Q: The target is an acyl-CoA N-acyltransferase from Sordariomycetes: MITDGLATAFQSKRLTFRALEDNEADRDFLFTQIENDPVSTALANPAMVVPRSSKSAQALVSELAKSTLAVIVCLTPEAAAPRDVPPQGTALPSMPAPPTPPPSTPTPTSALTPIGFMFLGWGGTPPDRAQHRCTELGLQLVAAFQGQGYGAEAVDWGVDWAFRFGGLHRVTIKTVGYNARAQHLYARLGFVEEGRSREAHWHDRKWYDVVSYGMLEGEWAKLRGLEE

The starting binder is a nanobody: EVQLLESGGGEVQPGGSLRLSCAASGFSISIVGMSWYRQAPGKQREWVSVINRGGTTYYAESVKGRFTISRDNAKNTLYLQMSSLRAEDTAVYYCTSLLSTLKRPPVLEEYWGQGTLVTVKP

Modelled complex:
Amino acid sequence: MITDGLATAFQSKRLTFRALEDNEADRDFLFTQIENDPVSTALANPAMVVPRSSKSAQALVSELAKSTLAVIVCLTPEAAAPRDVPPQGTALPSMPAPPTPPPSTPTPTSALTPIGFMFLGWGGTPPDRAQHRCTELGLQLVAAFQGQGYGAEAVDWGVDWAFRFGGLHRVTIKTVGYNARAQHLYARLGFVEEGRSREAHWHDRKWYDVVSYGMLEGEWAKLRGLEE
Amino acid sequence: EVQLLESGGGEVQPGGSLRLSCAASGFSISIVGMSWYRQAPGKQREWVSVINRGGTTYYAESVKGRFTISRDNAKNTLYLQMSSLRAEDTAVYYCTSLLSTLKRPPVLEEYWGQGTLVTVKP
């Protein structure tokens, strides 16, 4: 049946991908935990590291709304349950800053813990280039949720969506040369490095390359055992 | 069934060399990125190197210039050539892959070998 698996189409093992909403909750999440975290911004975003005003979150939502896909990445309620903290001396880089809901009567939206956002096709595809069926995937996770495999899981879902439902031929992703974790992740997931833009990113008085990766639909199909 | 089997570990003097192998079965290593990790006694498992499906290689800073990752797709085998070994390189070395299943929803699964011990004498 063509409906097989569609009931869970917006989920992965530990994540739920829900539409970005232009509402106070999503703007507040993006403002406080994404746009005003200089560490995650330096790793995930080409933007200048600056203190952001609340108006910046409105602008971010507006740009994301133009994207081919824009989602809030959330933990399922089960995945959000407290987990064992590693023993003293086992490094997690920091304790998570929890996205704690207020201690009040639960609502349906408080059942999901937002941990980041993901998009395909920032700002939309120009209509006269739609024939290329290529978009860039972007992802930024709240720092407390990094290093736990959520990035891999989100990118894998986004690529799956792109080739199954987005009608895309090619998905690209970029990172900065100092982001070794992202470079390692994209290599593990089966992306191919396509090039480096030399000294294309300036940060804290130094120039860094921007590293570009791509995945073709045929390569994805082989990864999934759909083609030889 | 996906399986990864490491071999080639052993004892070596400082400055020595070893070549680790990882025989893969149940999937083609040519379609995905393949990685080496290591875990020293009392420490957390750390990334060492990865080779992507296009053949581009990446290394942790601590091993750059001393280790070389490679693969032989015809033998479905991943390698790690280790040179200029130091006491700090003593660890159990693991090969690993990250594969998405055909299930709905897709499940991203990590596959790990049993590990092979490398000991660099002090």
């Amino acid at each position: 049946m063509i409906t097989d698996g569609l009931a869970t189409a917006f989920q992965s093992k530990r994540l739920t991908f829900r539409a970005l909403e232009d509402n106070e909750a999503d703007r507040d999440f993006l403002f406080t935990q994404i746009e005003n975290d200089p560490v995650s911004t330096a790793l995930a975003n080409p933007a200048m590291v600056v203190p952001r005003s609340s108006k910046s979150a409105q602008a971010l939502v507006s740009e994301l709304a133009k994207s081919t896909l824009a989602v809030i990445v959330c933990l399922t309620p089960e995945a959000a349950a407290p987990r064992d903290v590693p023993p003293q001396g086992t490094a997690l880089p920091s304790m998570p800053a929890p996205p704690t809901p207020p201690p009040s009567t639960p609502t349906p939206t408080s059942a999901l813990t937002p941990i980041g956002f993901m998009f395909l096709g920032w700002g939309g595809t120009p209509p006269d280039r739609a024939q290329h069926r290529c978009t860039e995937l972007g992802l930024q996770l709240v720092a407390a949720f990094q290093g736990q495999g959520y990035g891999a899981e989100a990118v894998d879902w986004g690529v799956d969506w792109a080739f199954r439902f987005g009608g895309l031929h090619r998905v690209t992703i970029k990172t900065v040369g100092y982001n070794a974790r992202a470079q390692h992740l994209y290599a593990r997931l089966g992306f191919v490095e396509e090039g480096r833009s030399r000294e294309a990113h300036w940060h804290d008085r130094k120039w860094y390359d921007v590293v570009s990766y791509g995945m073709l639909e045929g390569e994805w199909a082989k990864l999934r055992g759909l083609e030889e | 069934e996906v399986q990864l089997l490491e071999s080639g570990g052993g004892e070596v003097q400082p400055g020595g060399s070893l070549r680790l192998s990882c025989a893969a079965s149940g999937f083609s290593i040519s379609i995905v990125g393949m990685s080496w990790y290591r875990q020293a006694p009392g420490k957390q498992r750390e990334w060492v190197s990865v080779i992507n499906r296009g053949g581009t290689t990446y290394y942790a800073e601590s091993v750059k210039g001393r280790f070389t990752i490679s693969r032989d797709n015809a033998k479905n085998t991943l390698y790690l050539q280790m040179s200029s070994l130091r006491a700090e390189d003593t660890a159990v070395y693991y090969c690993t892959s990250l594969l998405s299943t055909l299930k709905r929803p897709p499940v991203l699964e990590e596959y790990w070998g049993q590990g092979t011990l490398v000991t660099v004498k002090p």

How does it sit?

A: Numbering each chain sequentially, its framework and CDR2 cover the target helix bearing His184, Ala187 and Arg188. CDR1 meets target Lys222 and Leu223, while CDR3 reaches from Arg188 to Asp156 and Arg224. All structures and outcomes here are computed, so experiments could disagree.

Q: What do N52F, R53V and T96W do?

A: Binder Asn52 rests on target Ala187, Arg53 on Gly190, Val192 and Glu219, and Thr96 hydrogen-bonds to Arg188. This candidate ranks far lower. No reliable pose emerges, though the added rings may crowd the helix.

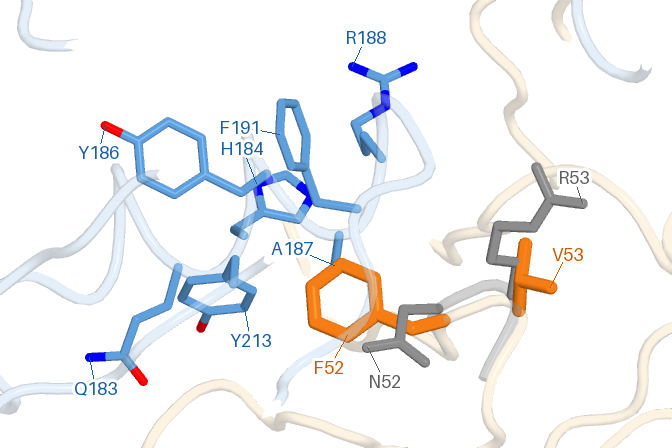
R53V and N52F are overlaid on the earlier pose near target Ala187 and Phe191, with old side chains gray, new ones orange and target residues blue. In every panel, a dashed line is a polar contact in that particular model; the description keeps to bonds found in a majority of the models.

Q: And S35Q with T101W?

A: Binder Ser35 grazes target His184 and Arg188, and Thr101 grazes Arg224. The pair is predicted to impair binding severely. Its placement is uncertain; perhaps larger side chains lack room.

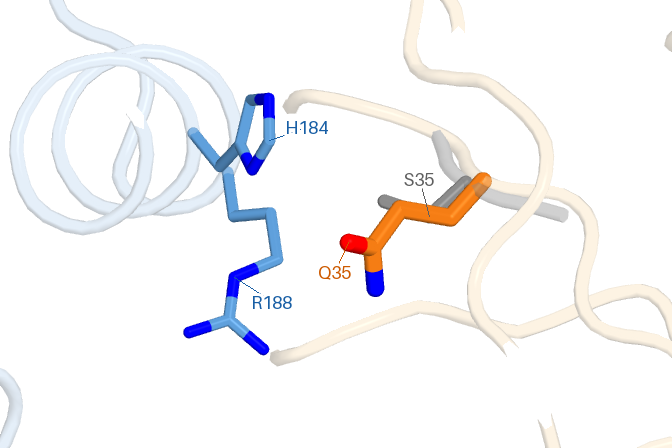
S35Q appears beside target His184 and Arg188.

Q: What about V32Q, S35R and R53Y?

A: Binder Val32 touches target Leu223, Ser35 lies near Arg188, and Arg53 hydrogen-bonds to Glu219's backbone. The candidate is far inferior by the score. Without a dependable pose, repulsion between Arg35 and target Arg188 is only a guess.

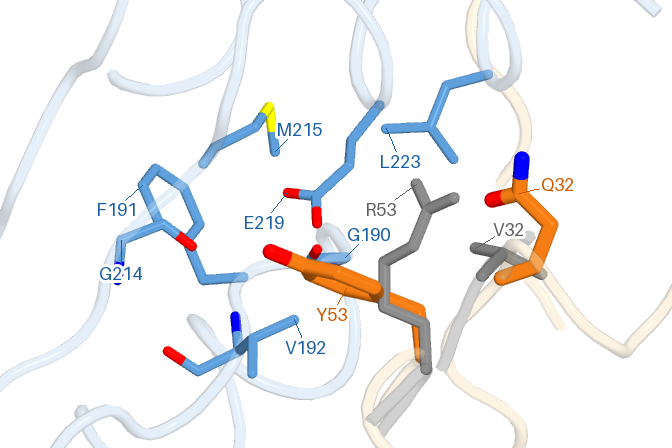
R53Y and V32Q are overlaid on the earlier pose near target Glu219 and Leu223.

Q: How do R53S, T96M and R104G fare?

A: Binder Arg53 and Thr96 bond to target Glu219 and Arg188, while Arg104 touches target Gly5 and the like-charged Arg164. These substitutions are expected to hurt greatly. The complex is unresolved, but losing those bonds could outweigh any relief from repulsion.

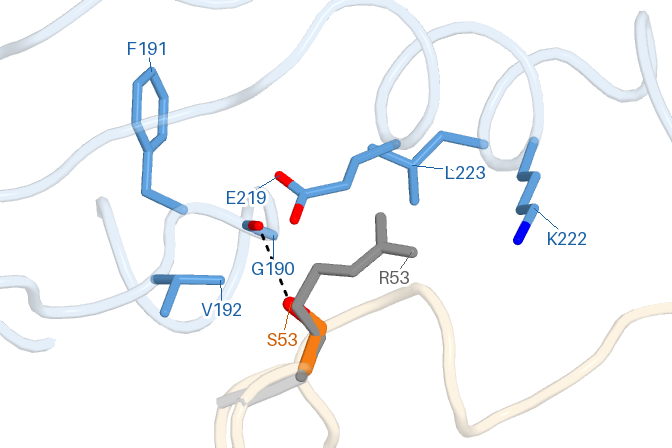
R53S is shown with target Gly190, Val192 and Glu219.

Q: And I31Y with P105T?

A: Binder Ile31 lies against target Lys222 and Leu223, and Pro105 against target Thr8 and Gln11. This ranks much lower, leaving no trustworthy contacts to explain why.

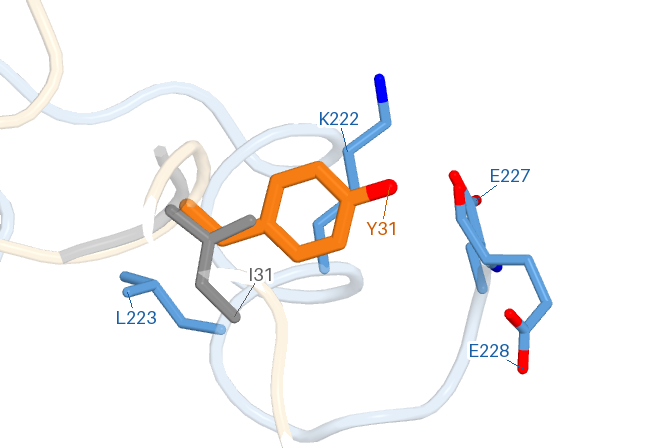
I31Y appears near target Lys222 and Leu223.

Q: What happens with S100Y and R104T?

A: In CDR3, Ser100 hydrogen-bonds to target Asp156 and Arg224, and Arg104 neighbours target Arg164. Binding is predicted to be badly impaired. No clear pose results; tyrosine may overfill serine's polar niche.

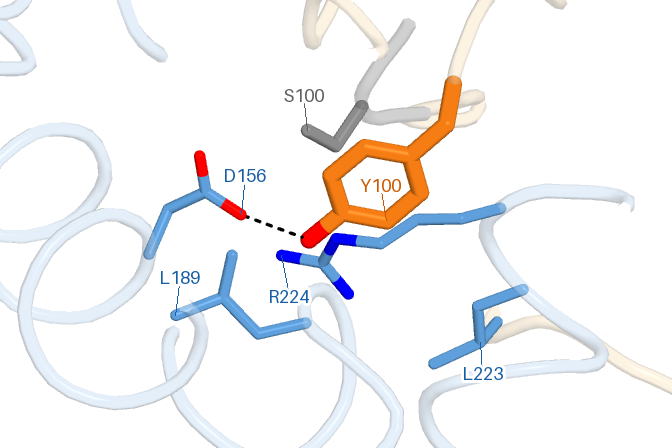
S100Y is drawn with target Asp156 and Arg224.

Q: What of N52Y, L98E and L108Y?

A: Binder Asn52 contacts target Ala187, Leu98 contacts Arg188, and Leu108 covers Ala152, Asp156 and Leu189. By the score, this is greatly inferior. The geometry is uncertain, but added bulk or charge could disrupt close packing.

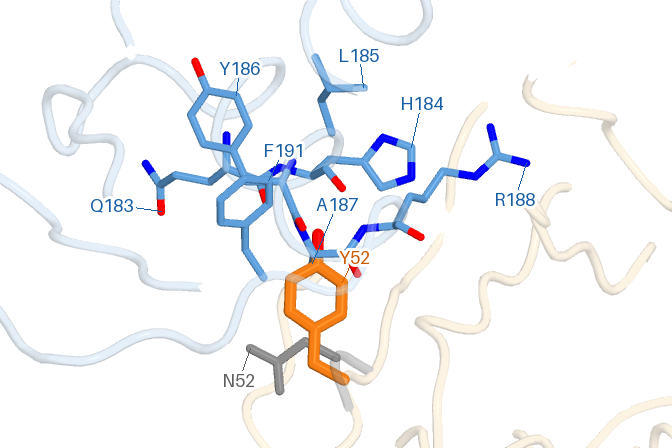
N52Y is overlaid on the earlier pose near target His184 and Ala187.

Q: And V32L, S100T and P105H?

A: Binder Val32 touches target Leu223, Ser100 bonds to Asp156 and Arg224, and Pro105 meets target Thr8 and Gln11. The candidate ranks lower, so the start remains the working design. Leu32 keeps its contact, His105 bonds to target Thr8, and binder Arg53 trades its backbone bond for a salt bridge with Glu219. Thr100 loses the Arg224 bond, though no single cause is isolated.

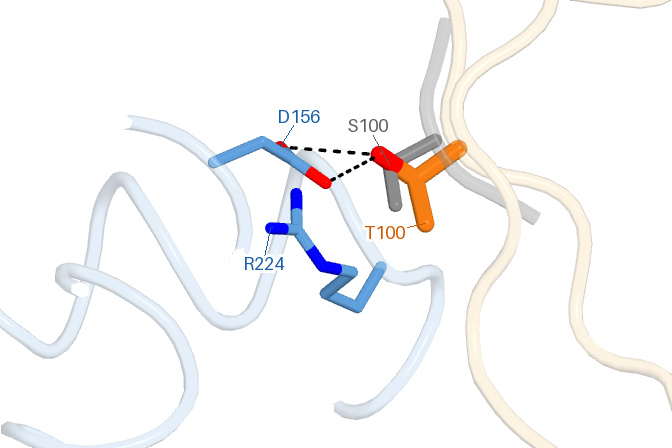
S100T appears with target Asp156 and Arg224.

Q: What do N52D and P105R do?

A: Binder Asn52 sits on target Ala187, and Pro105 on target Thr8 and Gln11. The pair ranks higher and becomes the working design. Asp52 retains Ala187 and adds a hydrogen bond to target Glu193's backbone. Arg105 makes only glancing contact, and binder Arg104 no longer holds its charge near target Arg164. The new bond or reduced repulsion could explain the gain.

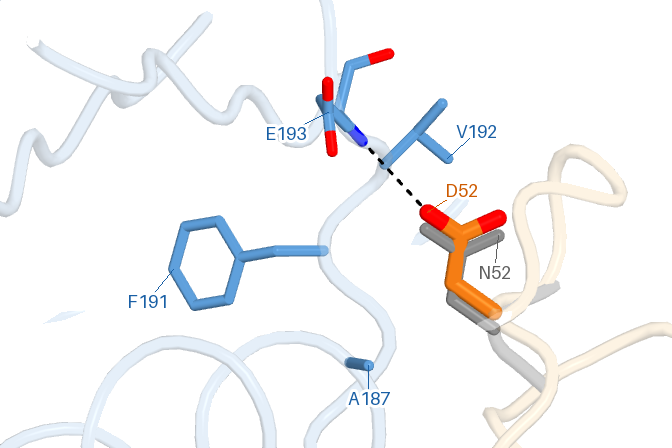
N52D is shown beside target Ala187 and Glu193.

Q: How about D52K with R53N?

A: These CDR2 residues bond to the backbones of target Glu193 and Glu219, respectively. Replacing both is expected to hurt sharply. There is no credible pose, but lysine cannot accept a hydrogen bond as aspartate does, and asparagine may fall short of Glu219.

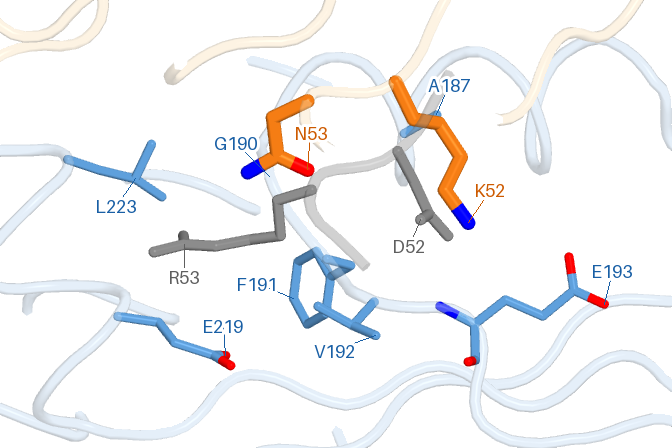
R53N and D52K appear with target Ala187, Glu193 and Glu219.

Q: And I31S with S100R?

A: In the working design, Ile31 touches target Leu223 and Ser100 touches target Arg224. The candidate is inferior by the score. Ser31 scarcely reaches Leu223, while Arg100 forms a salt bridge with target Asp156 but sits near positive Arg224. Repulsion and lost packing may outweigh the bridge.

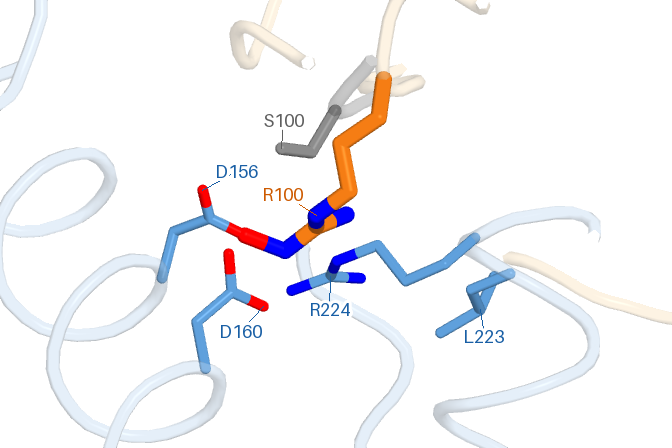
S100R is drawn with target Asp156, Asp160 and Arg224.

Q: What does M34I do alone?

A: Met34, in CDR1, has no steady target contact. The substitution is predicted to improve binding and joins the working design. Ile34 has no steady contact either, but binder Arg53 now forms a salt bridge with target Glu219, and Ser100 gains backbone bonds to target Leu223 and Gly225. Some packing by binder Ile31 and Leu108 is lost. The benefit seems indirect, perhaps through repositioned loops.

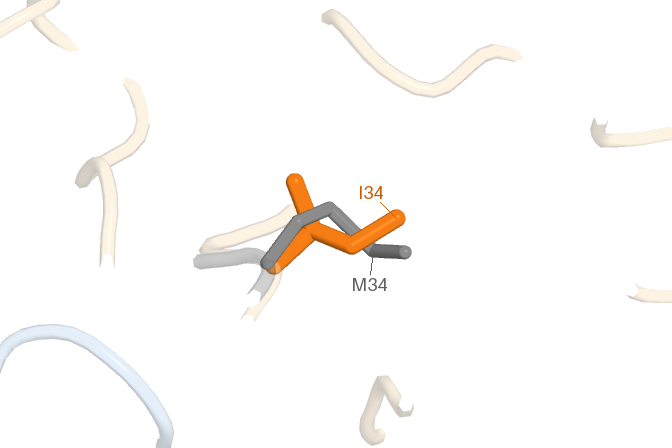
M34I is shown with no target residue close enough to draw.

Q: What about D52F and L98H?

A: Binder Asp52 touches target Ala187 and bonds to Glu193's backbone, while Leu98 lies against Arg188 and Leu189. This ranks far lower. Phe52 reaches target Tyr213 but forfeits the backbone bond, and His98 bonds to Arg188 but leaves Leu189. The pose shifts, and binder Tyr37 and Trp47 lose their hydrogen bonds to target His184, plausibly costing more than the new contacts repay.

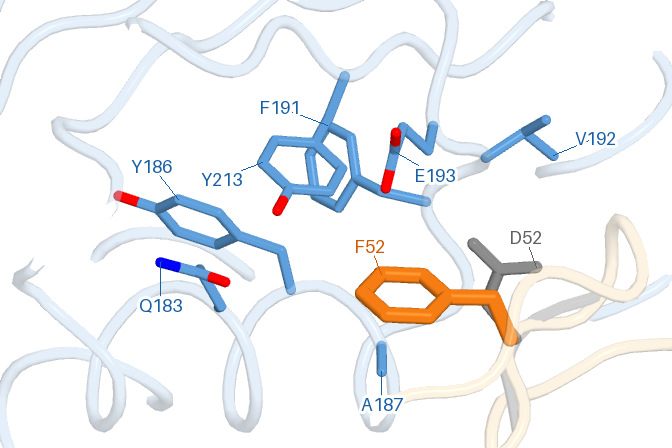
D52F appears with target Ala187, Glu193 and Tyr213.

Q: And I31S by itself?

A: Binder Ile31 now leans on target Lys222. The substitution is expected to hurt greatly. Ser31 merely brushes target Leu223, and binder Ser100 loses its backbone bond to Gly225. An aliphatic side chain against lysine's hydrocarbon stem probably steadies this edge.

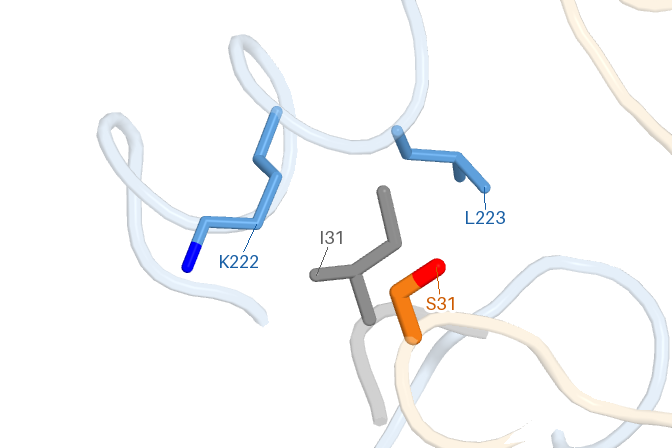
I31S is shown near target Lys222 and Leu223.

Q: How do I31L, T96S and L99F fare?

A: Binder Ile31 contacts target Lys222, Thr96 bonds to Arg188, and Leu99 skims Leu223. This candidate is superior by the score and becomes the working design. Leu31 and Ser96 preserve those contacts, and Phe99 settles against Leu223. Binder Gly33 gains a backbone bond to target Ala187 and Tyr37 bonds to Arg188, although Ser100 loses its backbone bonds to Leu223 and Gly225. Fuller hydrophobic packing may help, but the three contributions cannot be separated.

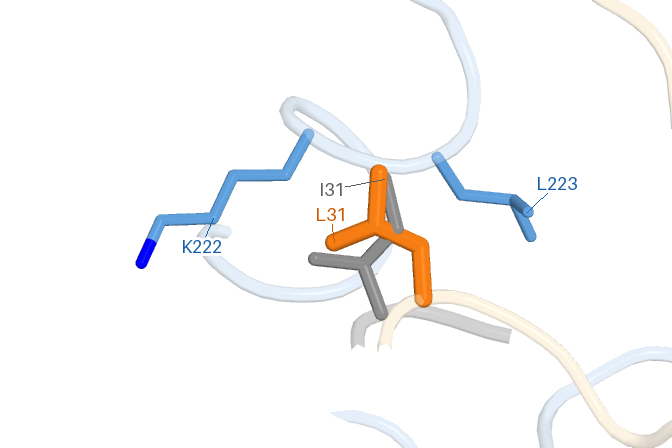
I31L is drawn beside target Lys222 and Leu223.

Q: Which design is best overall?

A: The one carrying I31L, M34I, N52D, T96S, L99F and P105R ranks far higher than the start, with a confidently predicted interface: EVQLLESGGGEVQPGGSLRLSCAASGFSISLVGISWYRQAPGKQREWVSVIDRGGTTYYAESVKGRFTISRDNAKNTLYLQMSSLRAEDTAVYYCSSLFSTLKRRPVLEEYWGQGTLVTVKP

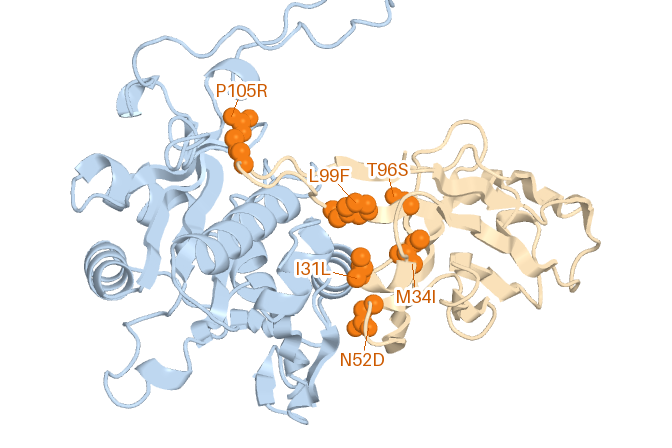
The whole complex shows the target in pale blue, the binder in pale orange and side chains differing from the start as orange spheres.

Q: What does this target want from a binder?

A: The predictions favor a close fit around target His184, Ala187 and Arg188. The binder supplies aromatic Tyr37, Trp47 and Tyr58, a small hydroxyl side chain at 96, leucine at 98, and Glu110 to pair with Arg188. In CDR2, they favor aspartate at 52 for target Glu193's backbone and arginine at 53 for Glu219.

Against target Lys222 and Leu223, they favor hydrophobic binder residues: leucine or isoleucine at 31, valine at 32 and phenylalanine at 99, with Ile34 apparently helping indirectly. Small, polar Ser100 suits the space between target Asp156 and Arg224.

They argue most directly against serine at 31. Aromatics or lysine at 52, replacing Arg53, and enlarging 35, 96 or 100 also look unfavorable, although that evidence comes only from combined substitutions.